Nanobody variants against a ribonuclease P protein

The target, the protein component of ribonuclease P from Alphaproteobacteria: MTEQALKLARITKRPDYLAVAGTRRKWVTPSFILQAMPGEGDSPPRAGFTVSKKVGKAVIRSRARRRLKEACRAILPQYGQAGWTYVLVGRPSSVEYDFVKMQADMKWALAKLHAGADLNSGKPQKTPQKSYKNRGNA

The starting nanobody (VHH): EVQLVESGGGLVQPGRSLTLSCAASGFKLIRMIMGWYRQAPGKQRELVAAIDDDETKYADSVKGRFTISRDNAKNSIYLQMNSLRPEDTALYYCAAFVFGESKIYWGQGTQVTVSS

The site centers on a target helix running from R14 to G22, beside a strand carrying T50. Binder I33, Y37, F97 and I104 gather around target L18, while binder D52 and K57 form salt bridges with target R14 and D16, respectively. Numbering is sequential along each chain.

All structures and binding changes here are computed, and none has been checked by experiment. Each trial is compared with the parent sequence, the best design up to that point.

What does I33->L + E101->I do to the starting nanobody? It is predicted to bind much more weakly, and the pair is dropped. Binder I33, in CDR1, rests against target R14, P15 and L18, whereas E101, in CDR3, has no lasting contact. Leucine may fit the helix less well than the beta-branched isoleucine, but the variant has no reliable pose and neither substitution is tested alone.

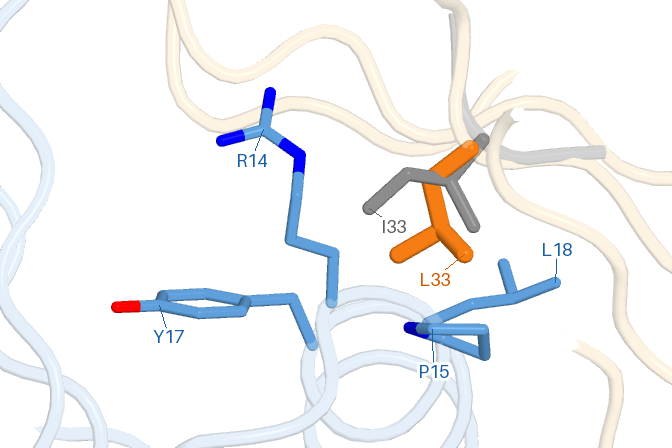
I33->L is overlaid on the parent pose near target R14, P15 and L18, with the old side chain gray, the new one orange and target residues blue. These views use one predicted model apiece and draw its polar contacts as dashes; a bond that most other predictions lack is treated as absent in the text.

How does I33->W + K103->R fare? Computed binding drops sharply, so the parent sequence stays. Binder K103, in CDR3, makes no steady contact, which puts suspicion on position 33. An indole ring may be too large for the space beside target P15 and L18, though the complex is too uncertain to show this.

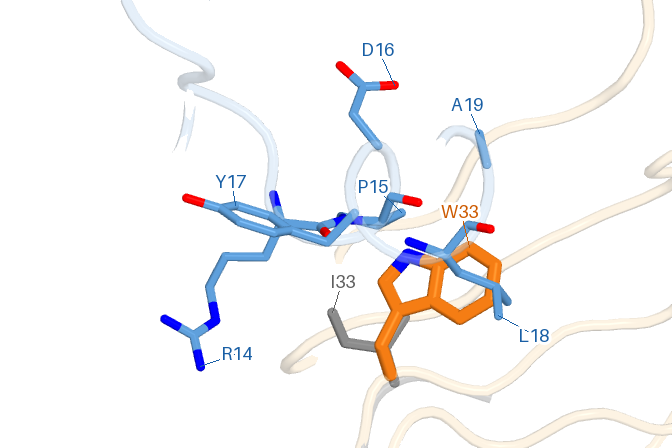
I33->W is overlaid on the parent pose beside target R14 through A19.

What follows from I51->W in CDR2? It is strongly disfavored by the calculation and is discarded. Binder I51 only grazes target P15, and the variant cannot be placed confidently. With so little contact to lose, a plausible cause is that tryptophan disturbs the nanobody's own packing between the contact residues A50 and D52.

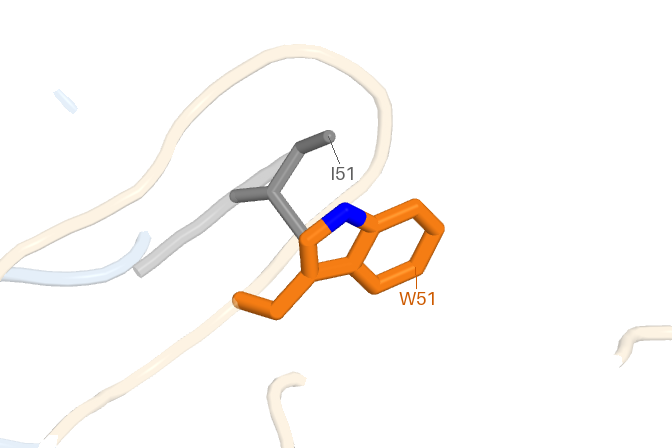
I51->W is shown with no target residue near enough to draw.

And A50->V, one position earlier? This is predicted to be highly deleterious and is not kept. Binder A50 lies against the ring of target P15. No dependable pose emerges with valine, whose extra methyl groups may hold the helix too far away.

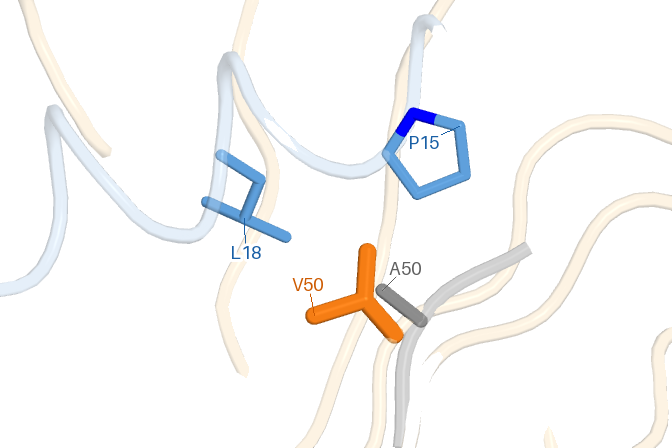
A50->V is shown with target P15 and L18.

What is the effect of E101->F + S102->Q in CDR3? It is predicted to be roughly neutral, and the parent sequence stands. Binder S102 has only glancing contacts, while Q102 hydrogen-bonds to target T50 and leans on S52. However, the backbone of binder G100 loses its bond to T50, so the changes may cancel. Position 101 stays unengaged.

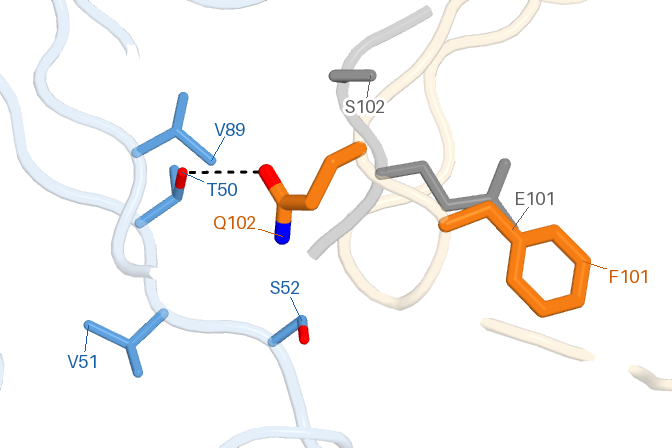
E101->F + S102->Q is shown near target T50, S52 and V89, with the old binder overlaid on the new pose.

How does E55->D + I104->L compare? The variant is predicted to bind much more tightly and becomes the parent sequence. In CDR2, the shorter D55 keeps target P15 but gives up K13 and a hydrogen bond to the R14 backbone. In CDR3, L104 covers target L18 and A21 as isoleucine does. Binder S102 now hydrogen-bonds to target T50, replacing G100 there, and to the S52 backbone. Better seating of CDR3 may explain the gain, but neither substitution can be credited alone.

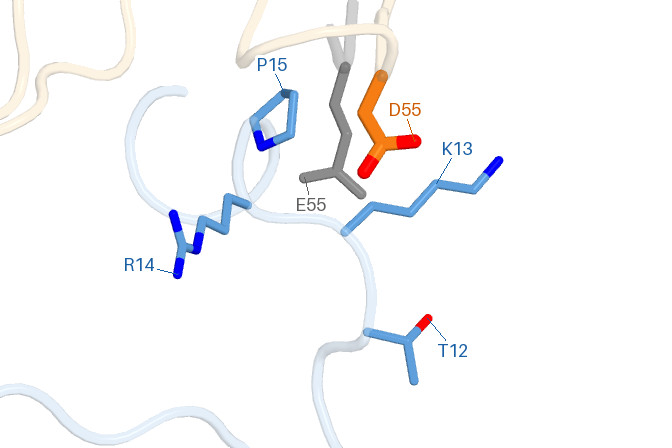
E55->D is shown with target K13, R14 and P15.

What happens with R31->Y + F97->Y? Computed binding goes down, and both are set aside. Position 31, in CDR1, has no stable contact before or after, and either ring at CDR3 position 97 meets target Y17, L18 and A21. The contacts leave the loss unexplained, although burying a hydroxyl in this largely nonpolar patch could be costly.

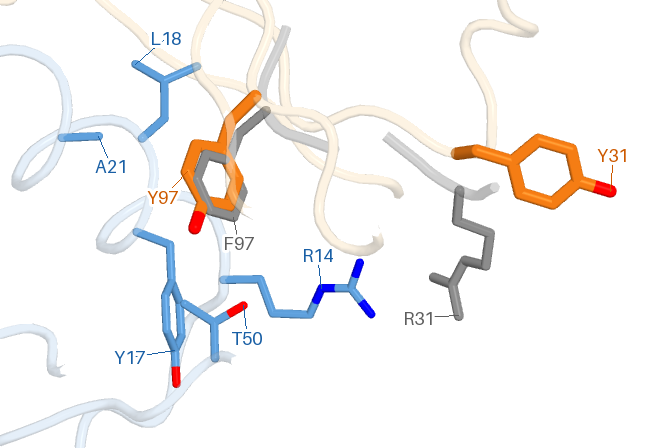
R31->Y + F97->Y is shown with target R14, Y17, L18 and A21.

What does S102->D do? It is computed to be unfavorable, so serine stays. Aspartate loses the serine's hydrogen bonds to target T50 and the S52 backbone and finds no steady replacement. A hydroxyl can donate a hydrogen bond and a carboxylate cannot, which may matter here.

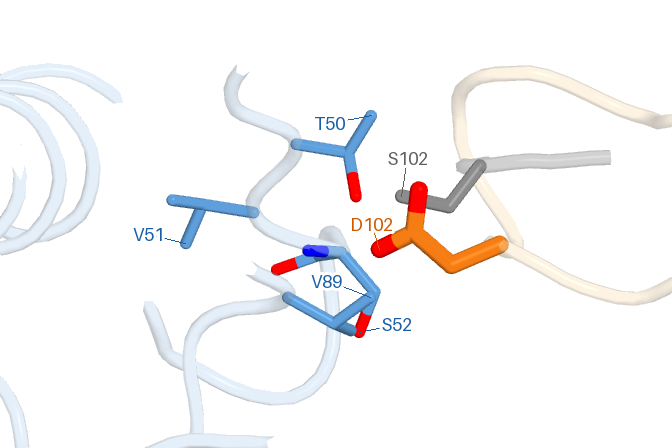
S102->D is shown with target T50, V51, S52 and V89.

Where does D52->W + F97->W rank? It falls far below the parent sequence in predicted binding and is rejected. Replacing binder D52 removes the charge that pairs with target R14, while W97 needs more room against target Y17, L18 and A21. Either could be responsible, and there is no trustworthy pose to consult.

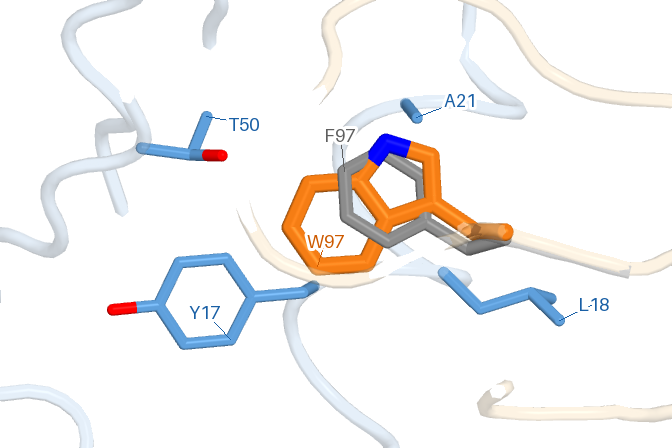
F97->W is overlaid on the parent pose near target Y17, L18 and A21.

What about I33->L + D52->S? The calculation strongly disfavors it, leaving the parent sequence in place. Serine cannot supply the salt bridge to target R14, and leucine changes the shape offered to R14, P15 and L18. Both variants carrying binder L33 lack a convincing pose, but each has a second substitution.

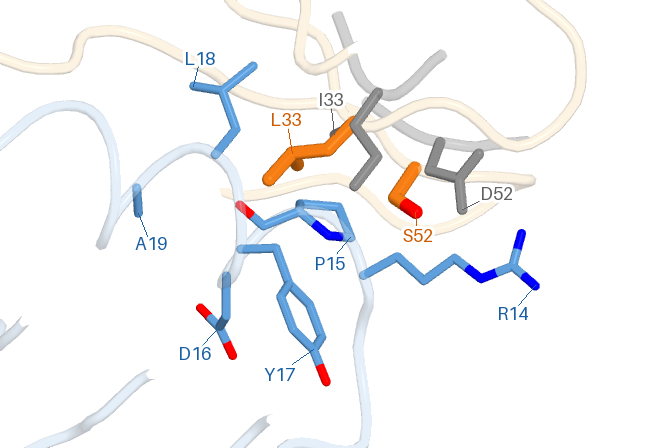
I33->L + D52->S is overlaid on the parent pose beside target R14 through A19.

How does the design respond to A50->G + S102->R? It is predicted to bind more weakly, and the pair is not retained. The nanobody adopts a different pose: G50 leaves target P15, and R102 lies against target P45 and A82, bonding to the backbone of P77. These new contacts apparently do not make up for the original arrangement.

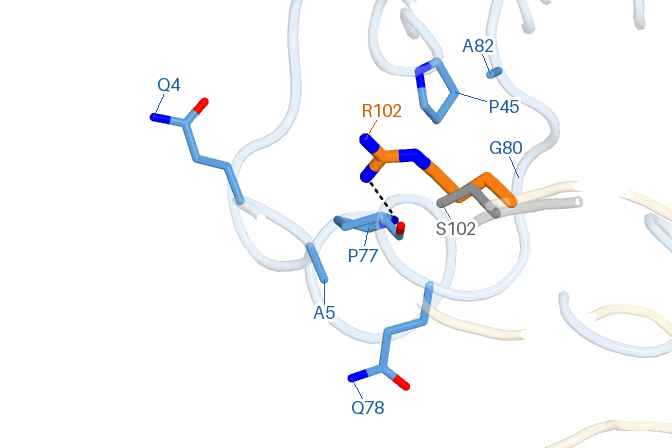
S102->R is shown near target P45, P77 and A82, with the old binder overlaid on the new pose.

What comes of M34->F + L104->N? Computed binding is about unchanged, and the parent sequence is kept. Either residue at CDR1 position 34 merely brushes target L18. Binder N104 still touches target A21 and trades packing on L18 for a hydrogen bond to its backbone, while binder S102 switches its bond from target T50 to K26. Gains and losses seem to balance.

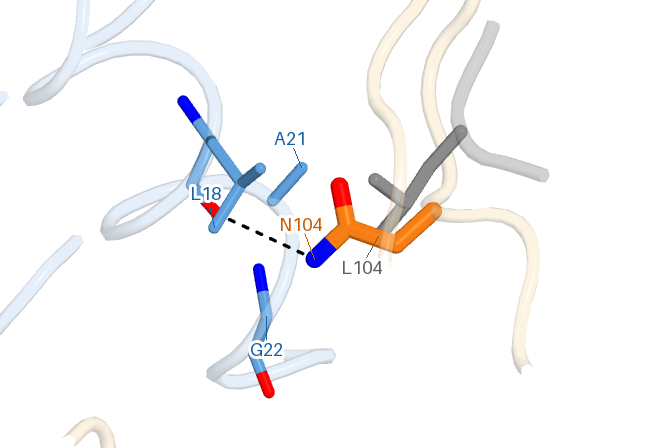
L104->N is shown with target L18, A21 and G22.

What is the result of K57->I + F99->E? The pair is computed to be favorable and is carried forward. In CDR3, F99 lies against target R14 and Y17, whereas E99 forms a salt bridge with R14 and a hydrogen bond to T50 as the pose shifts. In CDR2, I57 touches target P15 and D16 but loses the lysine's salt bridge. An acid plausibly suits this basic patch, though this trial alone cannot separate the two effects.

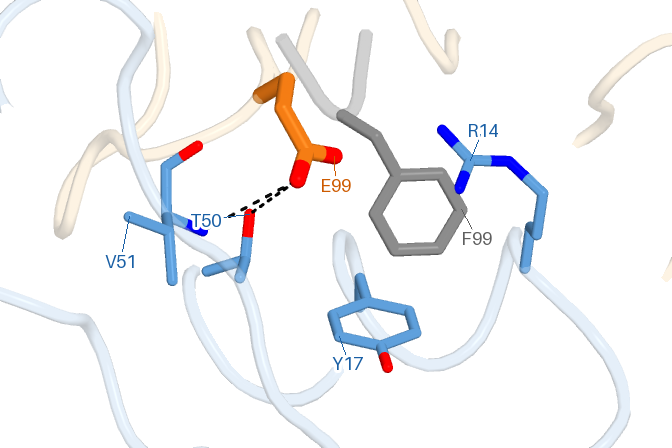
F99->E is shown with target R14, Y17, T50 and V51.

What if I57->K restores the lysine? Computed binding goes up, giving a new parent sequence. Binder K57 regains its salt bridge with target D16 and its contact with A19, so charge pairing appears more useful here than isoleucine's packing. This design differs from the E55->D + I104->L variant only by F99->E, which isolates the glutamate as a predicted benefit.

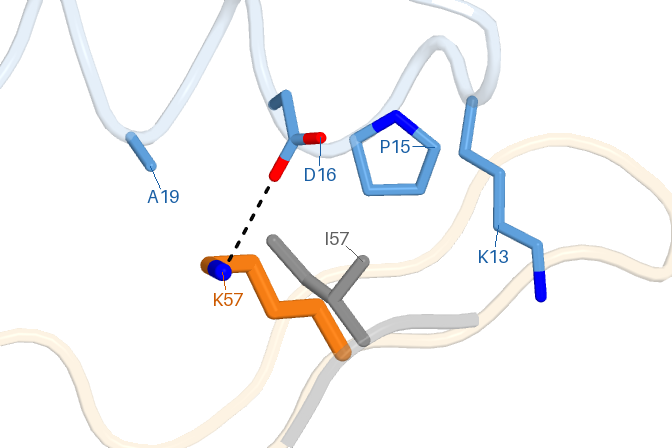
I57->K is shown with target P15, D16 and A19.

How does G35->V + T56->F turn out? It is predicted to be strongly deleterious and is dropped. Binder G35 (CDR1) and T56 (CDR2) scarcely reach target L18 and P15, respectively, and the variant finds no clear placement. Added bulk might crowd L18 or distort the nanobody, but the contacts do not settle it.

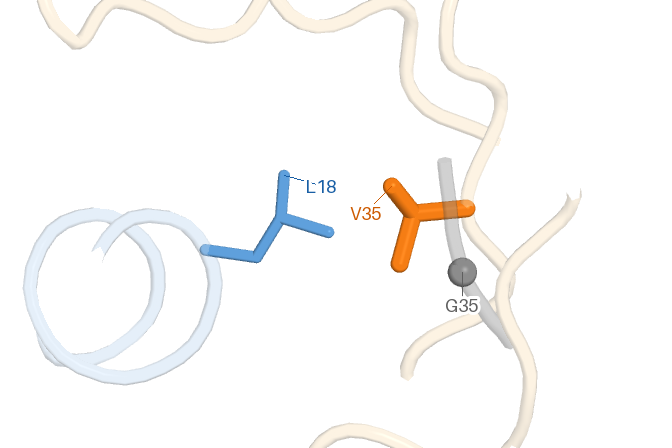
G35->V is shown with target L18.

What does M34->W change? The variant is predicted to bind more weakly, so methionine remains. Both side chains only skim target L18. Elsewhere, binder S102 loses contact with target V89, and binder R31 approaches the similarly charged target R14. Since phenylalanine is tolerated alongside L104->N, the larger tryptophan may act indirectly by displacing the loops.

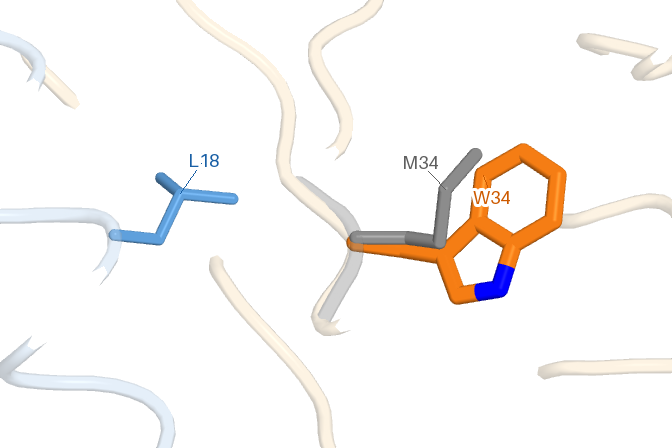
M34->W is shown near target L18, with the old binder overlaid on the new pose.

What follows from E99->G + L104->A? Computed binding falls steeply, and neither is adopted. In the parent sequence, E99 forms salt bridges with target R14 and R65 and hydrogen-bonds to T50 and the V51 backbone, while L104 covers target L18, A21 and G22. The variant has no credible pose, probably because trimming both side chains removes polar and nonpolar support together.

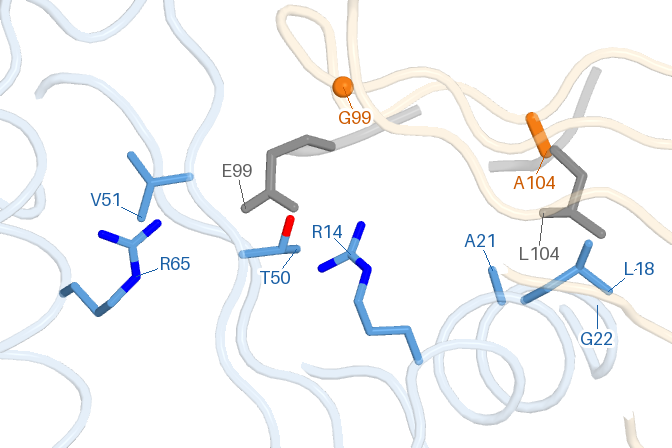
E99->G + L104->A is overlaid on the parent pose near target R14, L18, A21, T50 and R65.

How does R31->S + S102->I fare? It is predicted to bind much more weakly, and the parent sequence holds. Binder S31 removes a positive charge near target K53, which might have been expected to help. Binder I102 keeps the contacts with target I33, Q35 and V89 but loses serine's hydrogen bond to K26, and binder E99 and F97 lose their hold on target T50. An unsettled CDR3 is a reasonable inference, though either substitution could contribute.

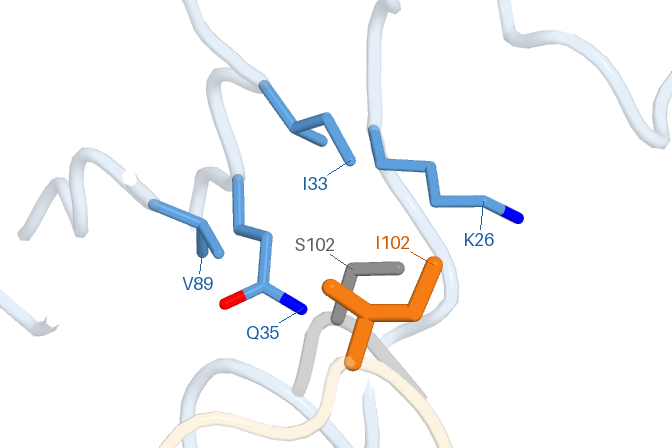
S102->I is shown with target K26, I33, Q35 and V89.

The best design of the series carries E55->D + F99->E + I104->L. Its interface is modelled with confidence, and it is predicted to bind much more tightly than the start.

Its sequence: EVQLVESGGGLVQPGRSLTLSCAASGFKLIRMIMGWYRQAPGKQRELVAAIDDDDTKYADSVKGRFTISRDNAKNSIYLQMNSLRPEDTALYYCAAFVEGESKLYWGQGTQVTVSS

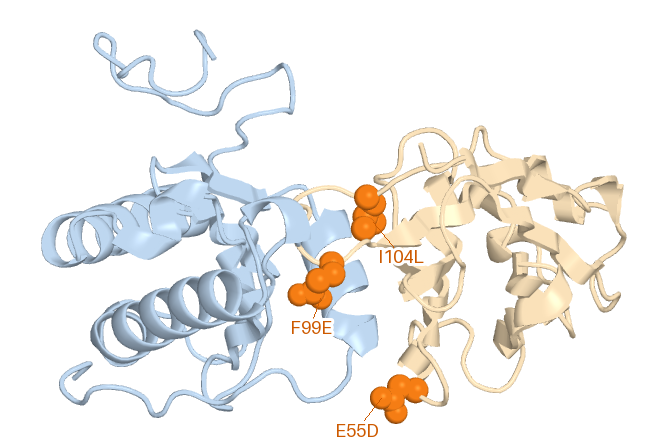
The final complex has the target in pale blue and the binder in pale orange, with side chains that differ from the start as orange spheres.

For this target, the predictions favor a closely fitted, largely nonpolar surface over the helix around P15, L18 and A21. Binder I33, Y37, L47, A50, F97 and L104 provide it, with asparagine at 104 tolerated in one pairing. Around that core they favor complementary charges: binder D52 at target R14, E99 between R14 and R65, and K57 at D16. Binder D55 is favored in combination with L104, and position 102 does best with an uncharged hydrogen-bonding side chain such as serine.

The predictions disfavor valine at binder position 50, tryptophan at 34 or 51, and aspartate at 102. Replacing binder I33, G35, D52 or F97 also looks risky, although that evidence comes only from paired substitutions. Even where a residue hardly touches the target, there may be no room for a larger one.